# Tuning a helical minibinder against gamma-synuclein

The starting design was an 88-residue minibinder that laid two helices along a helical stretch of gamma-synuclein. All structures and binding effects described here were computed, and none was measured.

Target sequence: WTCLLCSVHAVEEVVKEVVGHAKETGQKAIAEAVKKDQESADKKMKEVTETVTNTVTNAITHAAESLDKLGQ

Starting binder: SSLKEKIFKEATKLIEDLMEALAKVLPKLLKKQKEKNPGAARKRVREIRSNFRNIARNAAKLFGQPVDEKLLKKIDKFGDDLEKVVDD

A model of the two together, with the target as the first chain:
Amino acid sequence: WTCLLCSVHAVEEVVKEVVGHAKETGQKAIAEAVKKDQESADKKMKEVTETVTNTVTNAITHAAESLDKLGQ
Amino acid sequence: SSLKEKIFKEATKLIEDLMEALAKVLPKLLKKQKEKNPGAARKRVREIRSNFRNIARNAAKLFGQPVDEKLLKKIDKFGDDLEKVVDD
């Protein structure tokens, strides 16, 4: 009870780190797909779109888990 | 309450940022894909729109927030722009 603001700040920092890492990971996947000349366009599209959507989903799920642990 | 709102805002920003990054590169990839496989290109555009819309709705649900209608409109415009690339 005496350090609820410390716990809130800790969750906020974890969320910002997870979101920042997800943004960086998604941007790197996009850049790598653009550079791959030898793969078919179908494979590049599948890799880029699936990696980005999975990265966003995973980041949001991690943020929700961090919030749930604060509520305990 | 306020923490849930802050996290939802961060999630919304992430969705927007990665969608904008995709918008810069997907047109070229779709043009290459449609040259040999236009049906797959169109299906991929439909899947991308659906996936982002689902992510946006799920984020609102996870953080107890109303769905961000402005974000949904941005996702739909993103999908519309990609459909124009495939249809050209």
């Amino acid at each position: 009870w005496t350090c609820l603001l410390c716990s809130v700040h800790a969750v906020e920092e974890v969320v910002k780190e997870v979101v920042g890492h997800a943004k960086e990971t998604g941007q790197k996947a996009i850049a790598e797909a653009v550079k791959k000349d030898q793969e078919s366009a179908d494979k590049k599209m599948k890799e880029v779109t699936e990696t980005v959507t999975n990265t966003v989903t995973n980041a949001i799920t991690h943020a929700a888990e961090s919030l749930d642990k604060l509520g305990q | 309450s306020s923490l849930k709102e802050k996290i939802f805002k961060e999630a919304t920003k992430l969705i927007e940022d990665l969608m904008e990054a995709l918008a810069k590169v997907l047109p070229k990839l779709l043009k290459k894909q449609k040259e040999k496989n236009p049906g797959a290109a169109r299906k991929r555009v439909r899947e991308i729109r659906s996936n982002f819309r689902n992510i946006a709705r799920n984020a609102a649900k996870l953080f107890g927030q109303p769905v961000d209608e402005k974000l949904l409109k941005k996702i739909d415009k993103f999908g519309d722009d990609l459909e124009k690339v495939v249809d050209d």

Binder helix 1 ran from L3, beside target V8 and L67, to Q33, beside target D42 and M45. Its contacts were mostly hydrophobic, with salt bridges from binder K6 and D17 to target E12 and K23, respectively. Helix 2 followed the target from M45 to L67. Each candidate below mutated the incumbent, meaning the best binder up to that point.

## 1. A21S and F63H

A21 in helix 1 only grazed target I30, while F63 in helix 2 lay against target I60, A63, A64 and L67. The binder bearing both mutations was predicted to underperform the starting design badly. It could not be placed reliably on the target. A polar histidine probably suited that hydrophobic patch poorly, although serine may also have weakened helix 1.

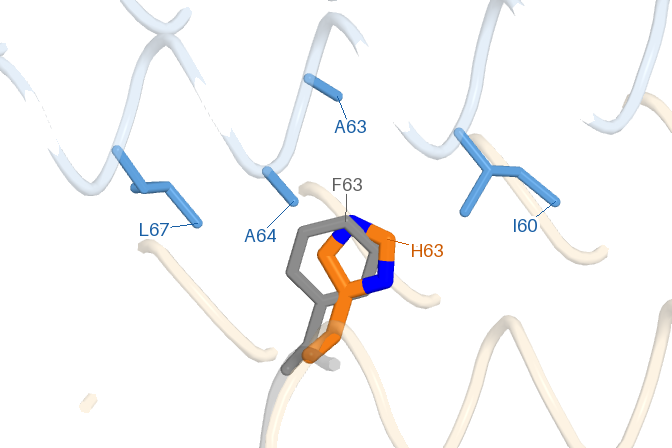
F63H beside target I60, A63, A64 and L67, with the old side chain gray, the new one orange and target residues blue. Here and below, any dashes link polar atoms that lie close in one sampled model; the description keeps to bonds found in a majority of the models.

## 2. I48M, F52I and F63Q

In helix 2, I48 touched target T49, F52 touched target T53, and F63 covered the patch around target A64. This variant was predicted to bind far less tightly than the incumbent, and no dependable complex emerged. A polar replacement for F63 was again a suspect, though it could not be separated from the other mutations.

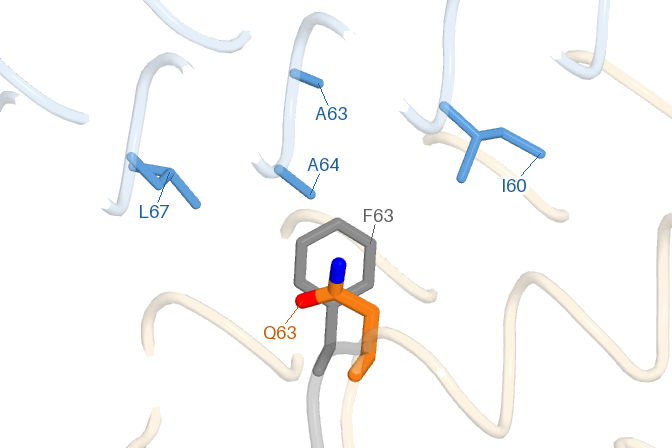
F63Q with target I60, A63, A64 and L67.

## 3. N51A and I55L

Midway along helix 2, N51 brushed target T53, and I55 rested on target T53 and V56. Together, the changes increased predicted affinity, and both were carried forward.

A51 made only light contact with target T49 and T53, and L55 kept the same partners. Elsewhere, binder I15 shifted from target I60 to V56, binder L22 reached target V48, and binder Q33 hydrogen-bonded to the backbone of target D42. Binder A11 and L26 eased away from target I60 and T49, respectively. Both new residues favor helices more than the old ones, which may have helped the interface settle.

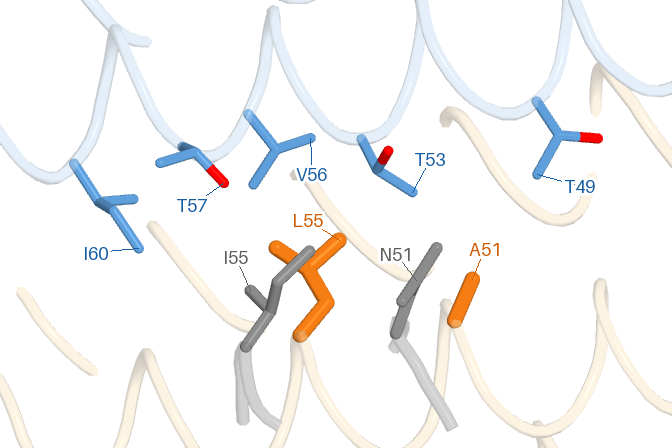
I55L and N51A with target T49, T53, V56, T57 and I60.

## 4. K4R and L29M

Toward opposite ends of helix 1, K4 touched target L67 and L29 touched target A41, K44 and M45. For this variant, predicted affinity stayed about level, so the incumbent remained. R4 added a salt bridge to target D68, and M29 traded target A41 for A33 and V34. Binder I15 lost target V56, so gains and losses may have cancelled.

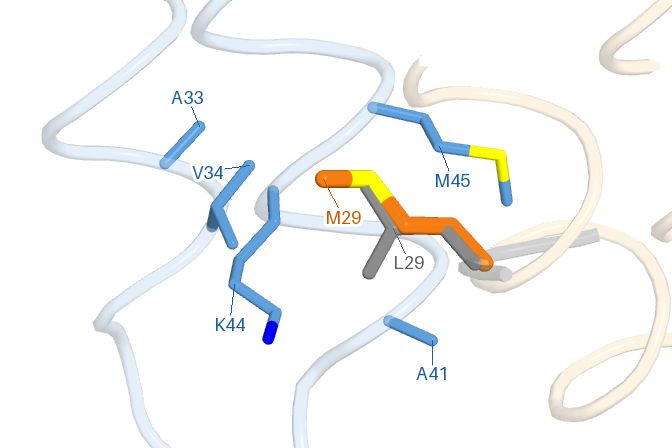
L29M with target A33, V34, A41, K44 and M45.

## 5. D17E

D17 in helix 1 leaned on target K23 and formed a salt bridge with it. The binder bearing D17E was predicted to engage the target about as tightly as the incumbent, and was not adopted. E17 kept the salt bridge without the close packing, suggesting that either acidic side chain could serve here.

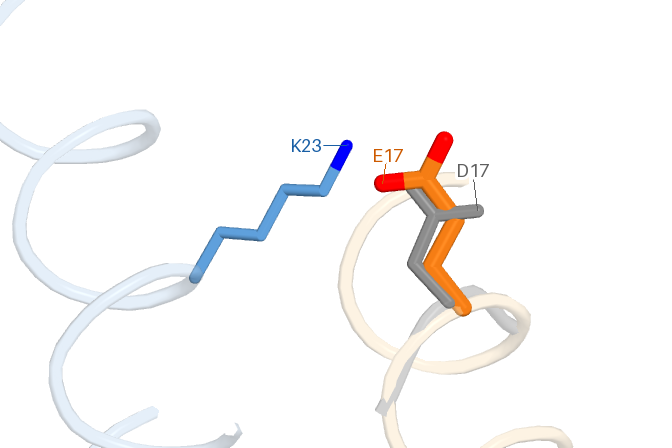
D17E with target K23.

## 6. L22M, L30P and R44K

In helix 1, L22 contacted target I30, V48 and V52, and L30 contacted target M45. R44 in helix 2 paired with target D42 and lay along M45 and K46. The triple mutant fell far short of the incumbent in the predictions, with no trustworthy binding geometry. Proline was the likeliest cause because it interrupts helical hydrogen bonding, but it was not tested alone.

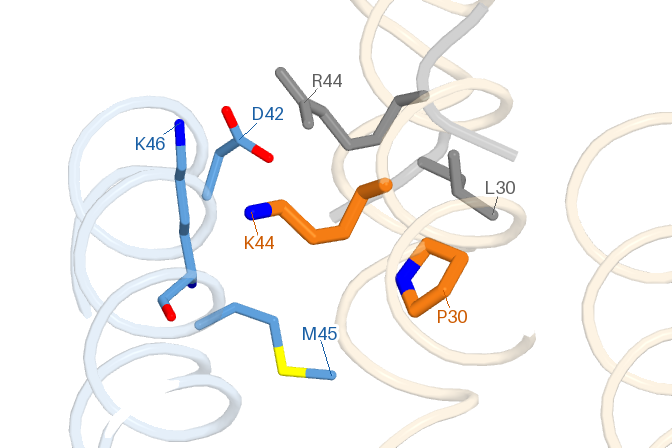
R44K and L30P with target D42, M45 and K46.

## 7. K36R and F52M

K36, at the end of helix 1, skimmed target E39, while F52 in helix 2 now sat against target V52. This variant was computed to bind much less tightly than the incumbent. Its placement was too uncertain to read contacts from. Since K36R was conservative and peripheral, losing the aromatic bulk of F52 seemed the more plausible explanation.

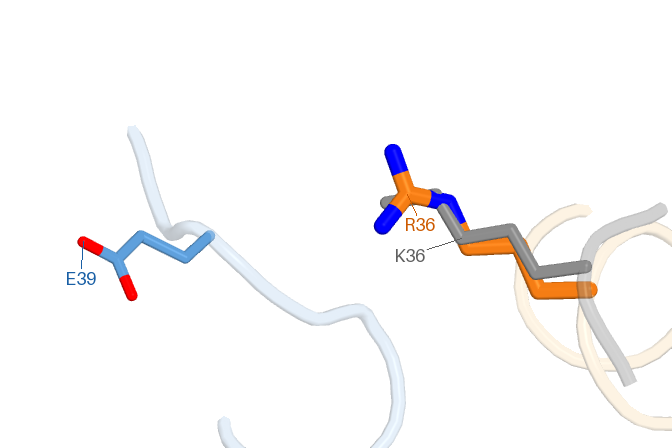
K36R with target E39.

## 8. A11R, V25F and L29G

Along helix 1, A11 lay at the edge of target I60, V25 met target I30 and V34, and L29 met target A41, K44 and M45. These changes sharply decreased predicted affinity and left the complex unresolved. Any could have contributed: arginine brought charge toward a hydrophobic surface, phenylalanine added bulk, and glycine removed a side chain while favoring a looser helix.

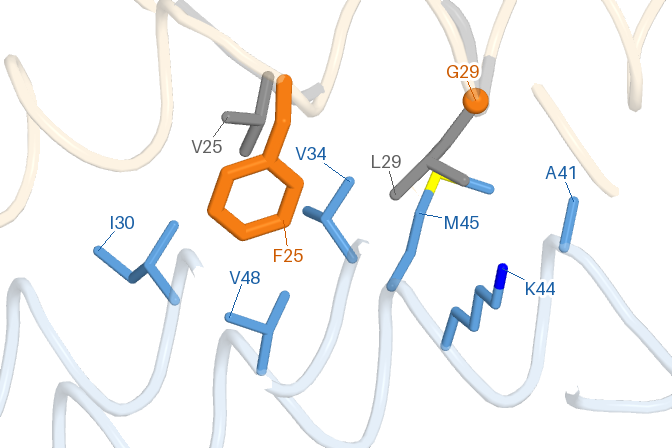
V25F and L29G, laid onto the earlier design's pose, with target I30, V34, A41, K44, M45 and V48.

## 9. A11L, L29M and D88Q

A11 scarcely reached target I60, L29 contacted target A41, K44 and M45, and the terminal D88 had no lasting target contact. For this variant, predicted affinity rose, and all three mutations entered the incumbent.

L11 now rested against target I60, M29 contacted target A33, V34 and M45, and Q88 stayed off the interface. Some other contacts shifted, with binder A59 taking over from F63 at target I60. Better hydrophobic filling by L11 was a reasonable explanation, since the earlier candidate containing L29M had been neutral, but no mutation was isolated.

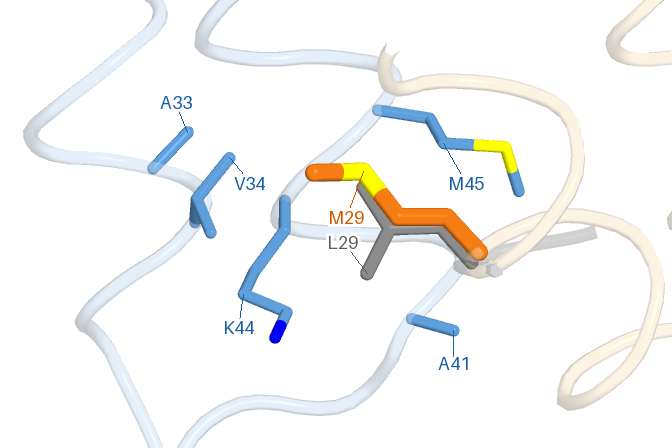
L29M with target A33, V34, A41, K44 and M45.

## 10. K4R, L18N and L62E

K4 touched target L67, L18 in the middle of helix 1 touched target K23, G26 and V52, and L62 in helix 2 touched target I60 and A64. The binder bearing these mutations was predicted to engage the target less tightly than the incumbent.

R4 added a salt bridge to target D68 and a hydrogen bond to the backbone of target Q72, while E62 kept leucine's partners. N18 contacted target V52 and V56 but lost K23 and G26. Putting a polar amide against valines was probably costly.

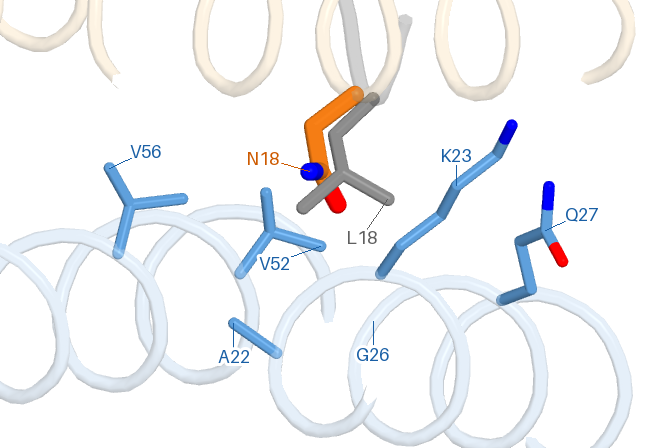
L18N with target A22, K23, G26, Q27, V52 and V56.

## 11. K4L and L55T

K4 lay along target L67, and L55 sat on target T53 and V56. The double mutant was predicted to underperform the incumbent by a wide margin, and it found no convincing position. Threonine is smaller, more polar and less helix-friendly than leucine, which could explain this, although K4L might have shared the blame.

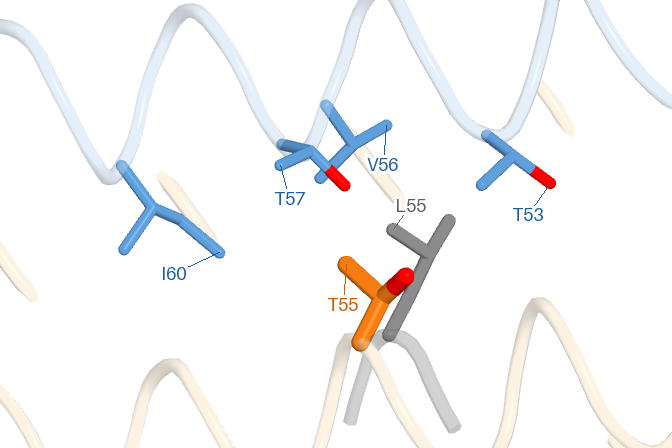
L55T with target T53, V56, T57 and I60.

## 12. L18N, Q33A and L62E

L18 contacted target K23, G26 and V52, and L62 contacted target I60 and A64. Q33, late in helix 1, touched target D42 and M45 and hydrogen-bonded to the D42 backbone. This variant was predicted to bind far less tightly than the incumbent.

N18 and E62 made the same contacts as in candidate 10, while A33 lost the hydrogen bond and target M45. That loss may explain the steeper drop, though this candidate also lacked K4R.

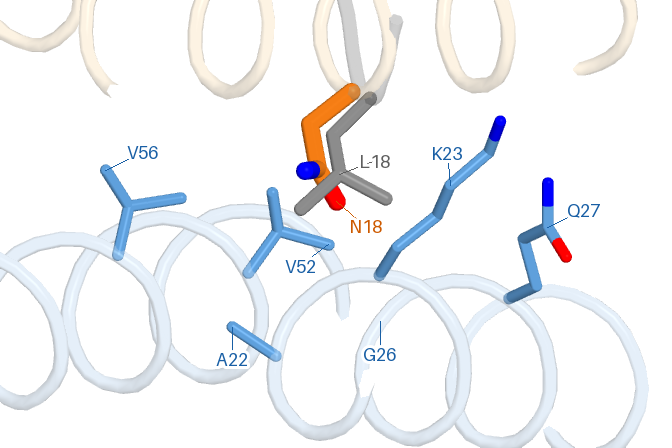
L18N with target A22, K23, G26, Q27, V52 and V56.

## 13. K4V and L55F

The outgoing K4 touched target L67, and L55 touched target T53 and V56. The two changes greatly decreased computed affinity, leaving no reliable contacts to inspect. A rigid ring may have been too large at binder position 55, much as threonine may have been too small. However, both candidates also put a hydrophobic residue in place of K4.

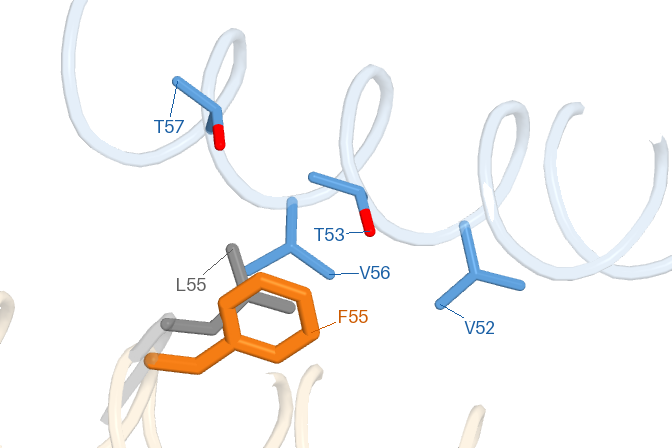
L55F with target V52, T53, V56 and T57.

## 14. M29F, R44F and E47A

M29 nestled among target A33, V34 and M45. R44 formed a salt bridge with target D42 and touched M45 and K46, while E47, also in helix 2, had no persistent target partner. For this variant, predicted affinity fell steeply, and the binding mode was uncertain. Losing the salt bridge and crowding binder position 29 were both plausible causes.

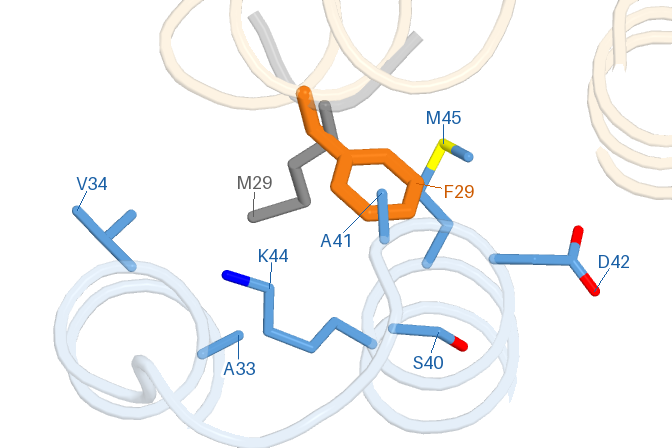
M29F, laid onto the earlier design's pose, with target A33, V34, A41, D42, K44 and M45.

## 15. L18V, L26A and F63V

L18 met target K23, G26 and V52, L26 in helix 1 met target M45, and F63 met target A63, A64 and L67. The binder bearing these mutations was predicted to engage the target far more weakly than the incumbent. No clear arrangement emerged. All three side chains stayed nonpolar but shrank, suggesting that this interface needed reach as well as hydrophobicity.

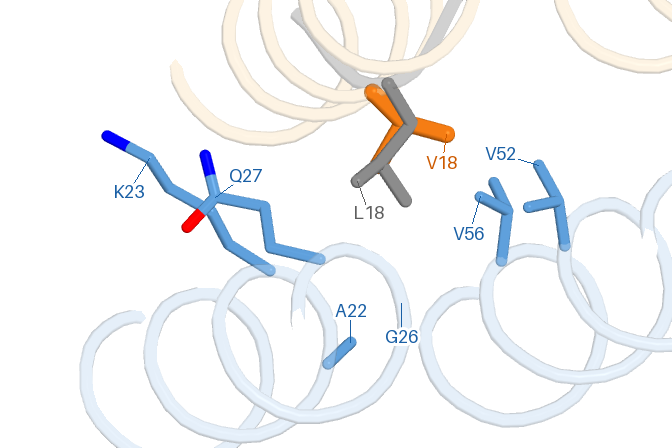
L18V with target A22, K23, G26, Q27, V52 and V56.

## 16. K4R

Here K4, which lay against target L67, was mutated alone. The binder bearing K4R was predicted to perform like the incumbent, so lysine stayed. R4 preserved the contact but lacked the salt bridge to target D68 seen earlier. Either long, basic side chain apparently fitted.

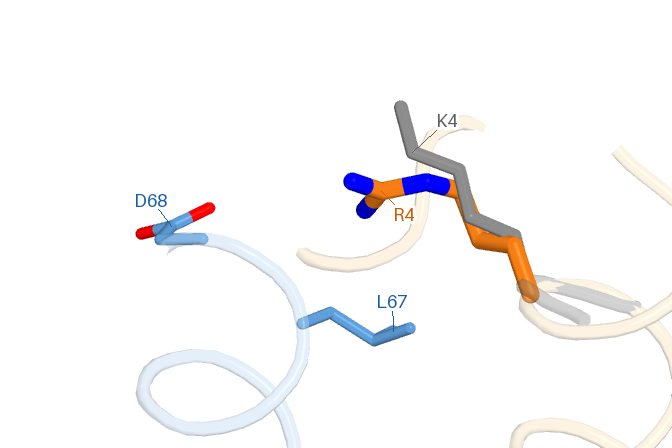
K4R with target L67 and D68.

## 17. L14F

L14 in helix 1 sat among target V19, A22, K23 and V56, bridging two stretches of the target. The L14F variant was predicted to bind much less tightly than the incumbent and had no well-defined position on the target. As a lone mutation, it accounted for the loss, probably because the ring could not fit the space that leucine occupied.

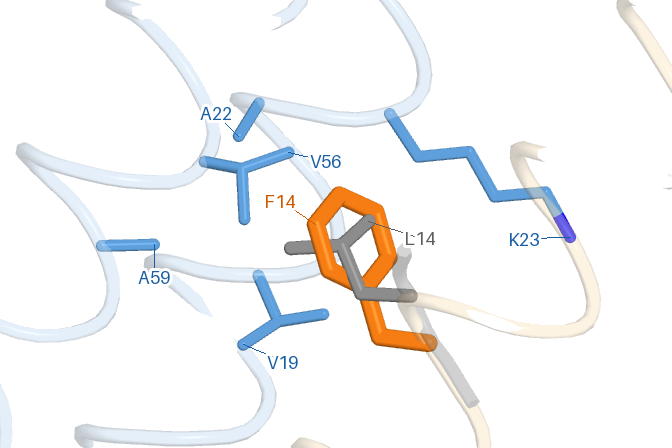
L14F with target V19, A22, K23, V56 and A59.

## 18. L11M and I48H

L11 in helix 1 rested on target I60, and I48 in helix 2 rested on target T49. These changes strongly decreased modelled affinity, and no credible complex resulted. Histidine may have been a poor substitute for compact, nonpolar isoleucine, or flexible methionine may have filled leucine's space less well.

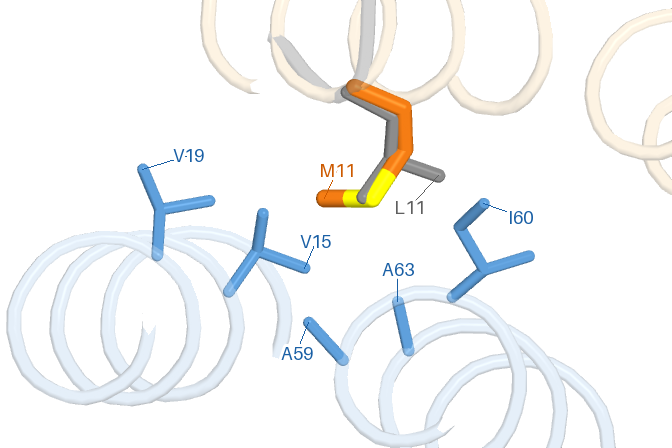
L11M with target V15, V19, A59, I60 and A63.

## 19. L62E

L62, late in helix 2, contacted target I60 and A64. For the L62E variant, predicted affinity rose, and it became the incumbent.

E62 kept both partners, while binder I7 regained target L67 and binder L11 reached target A59. The local contacts did not explain the gain, though glutamate may have kept its carbon chain against the target and its charge in water. With K4R neutral alone and L62E favorable, L18N became the likely liability in candidate 10.

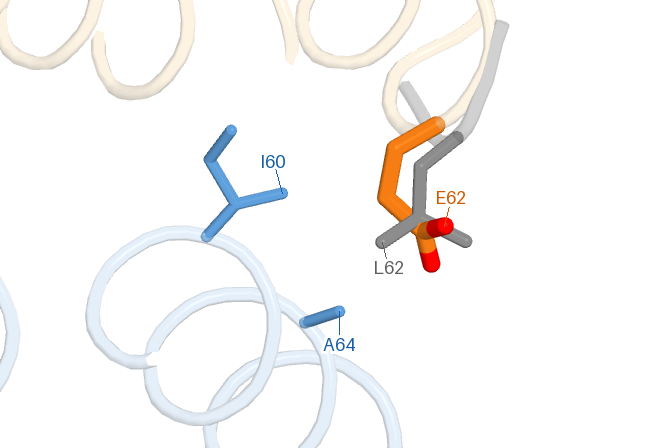
L62E with target I60 and A64.

## The final design and what the target wants

Candidate 19 was the best design overall, carrying A11L, L29M, N51A, I55L, L62E and D88Q. It was predicted to bind far better than the start, with a confidently modelled interface.

Final binder: SSLKEKIFKELTKLIEDLMEALAKVLPKMLKKQKEKNPGAARKRVREIRSAFRNLARNAAKEFGQPVDEKLLKKIDKFGDDLEKVVDQ

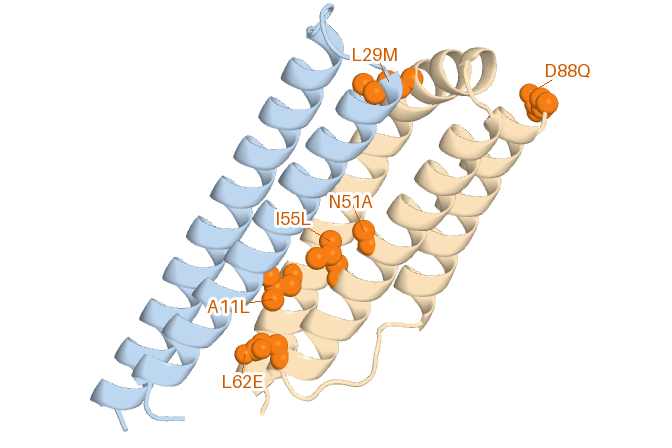
The whole final complex, with the target pale blue, the binder pale orange and side chains that differ from the start as orange spheres.

The predictions favored a long stripe of mostly medium-sized hydrophobic side chains. At its center, binder L11, L14, I15, L18, L22 and L55 covered the surface around target V19, V52, V56 and I60. Binder V25, L26, M29 and L30 covered the end around target V34 and M45, while L3, I7 and F63 gathered at target L67. The clearest evidence on size was the preference for leucine over phenylalanine at binder position 14.

Around that stripe, the favored designs kept polar partners: binder K6 for target E12, an acid at binder position 17 for target K23, and binder Q33 and R44 for target D42. Binder position 4 accepted lysine or arginine, and position 62 did better with glutamate than leucine despite its nonpolar neighbors.

The predictions argued against polar or smaller residues at binder positions 18 and 63, rings at 25, 29 and 55, replacing I48 or F52, and proline or glycine within helix 1. Those warnings came from combined mutations, so each is less certain than the single-mutation results.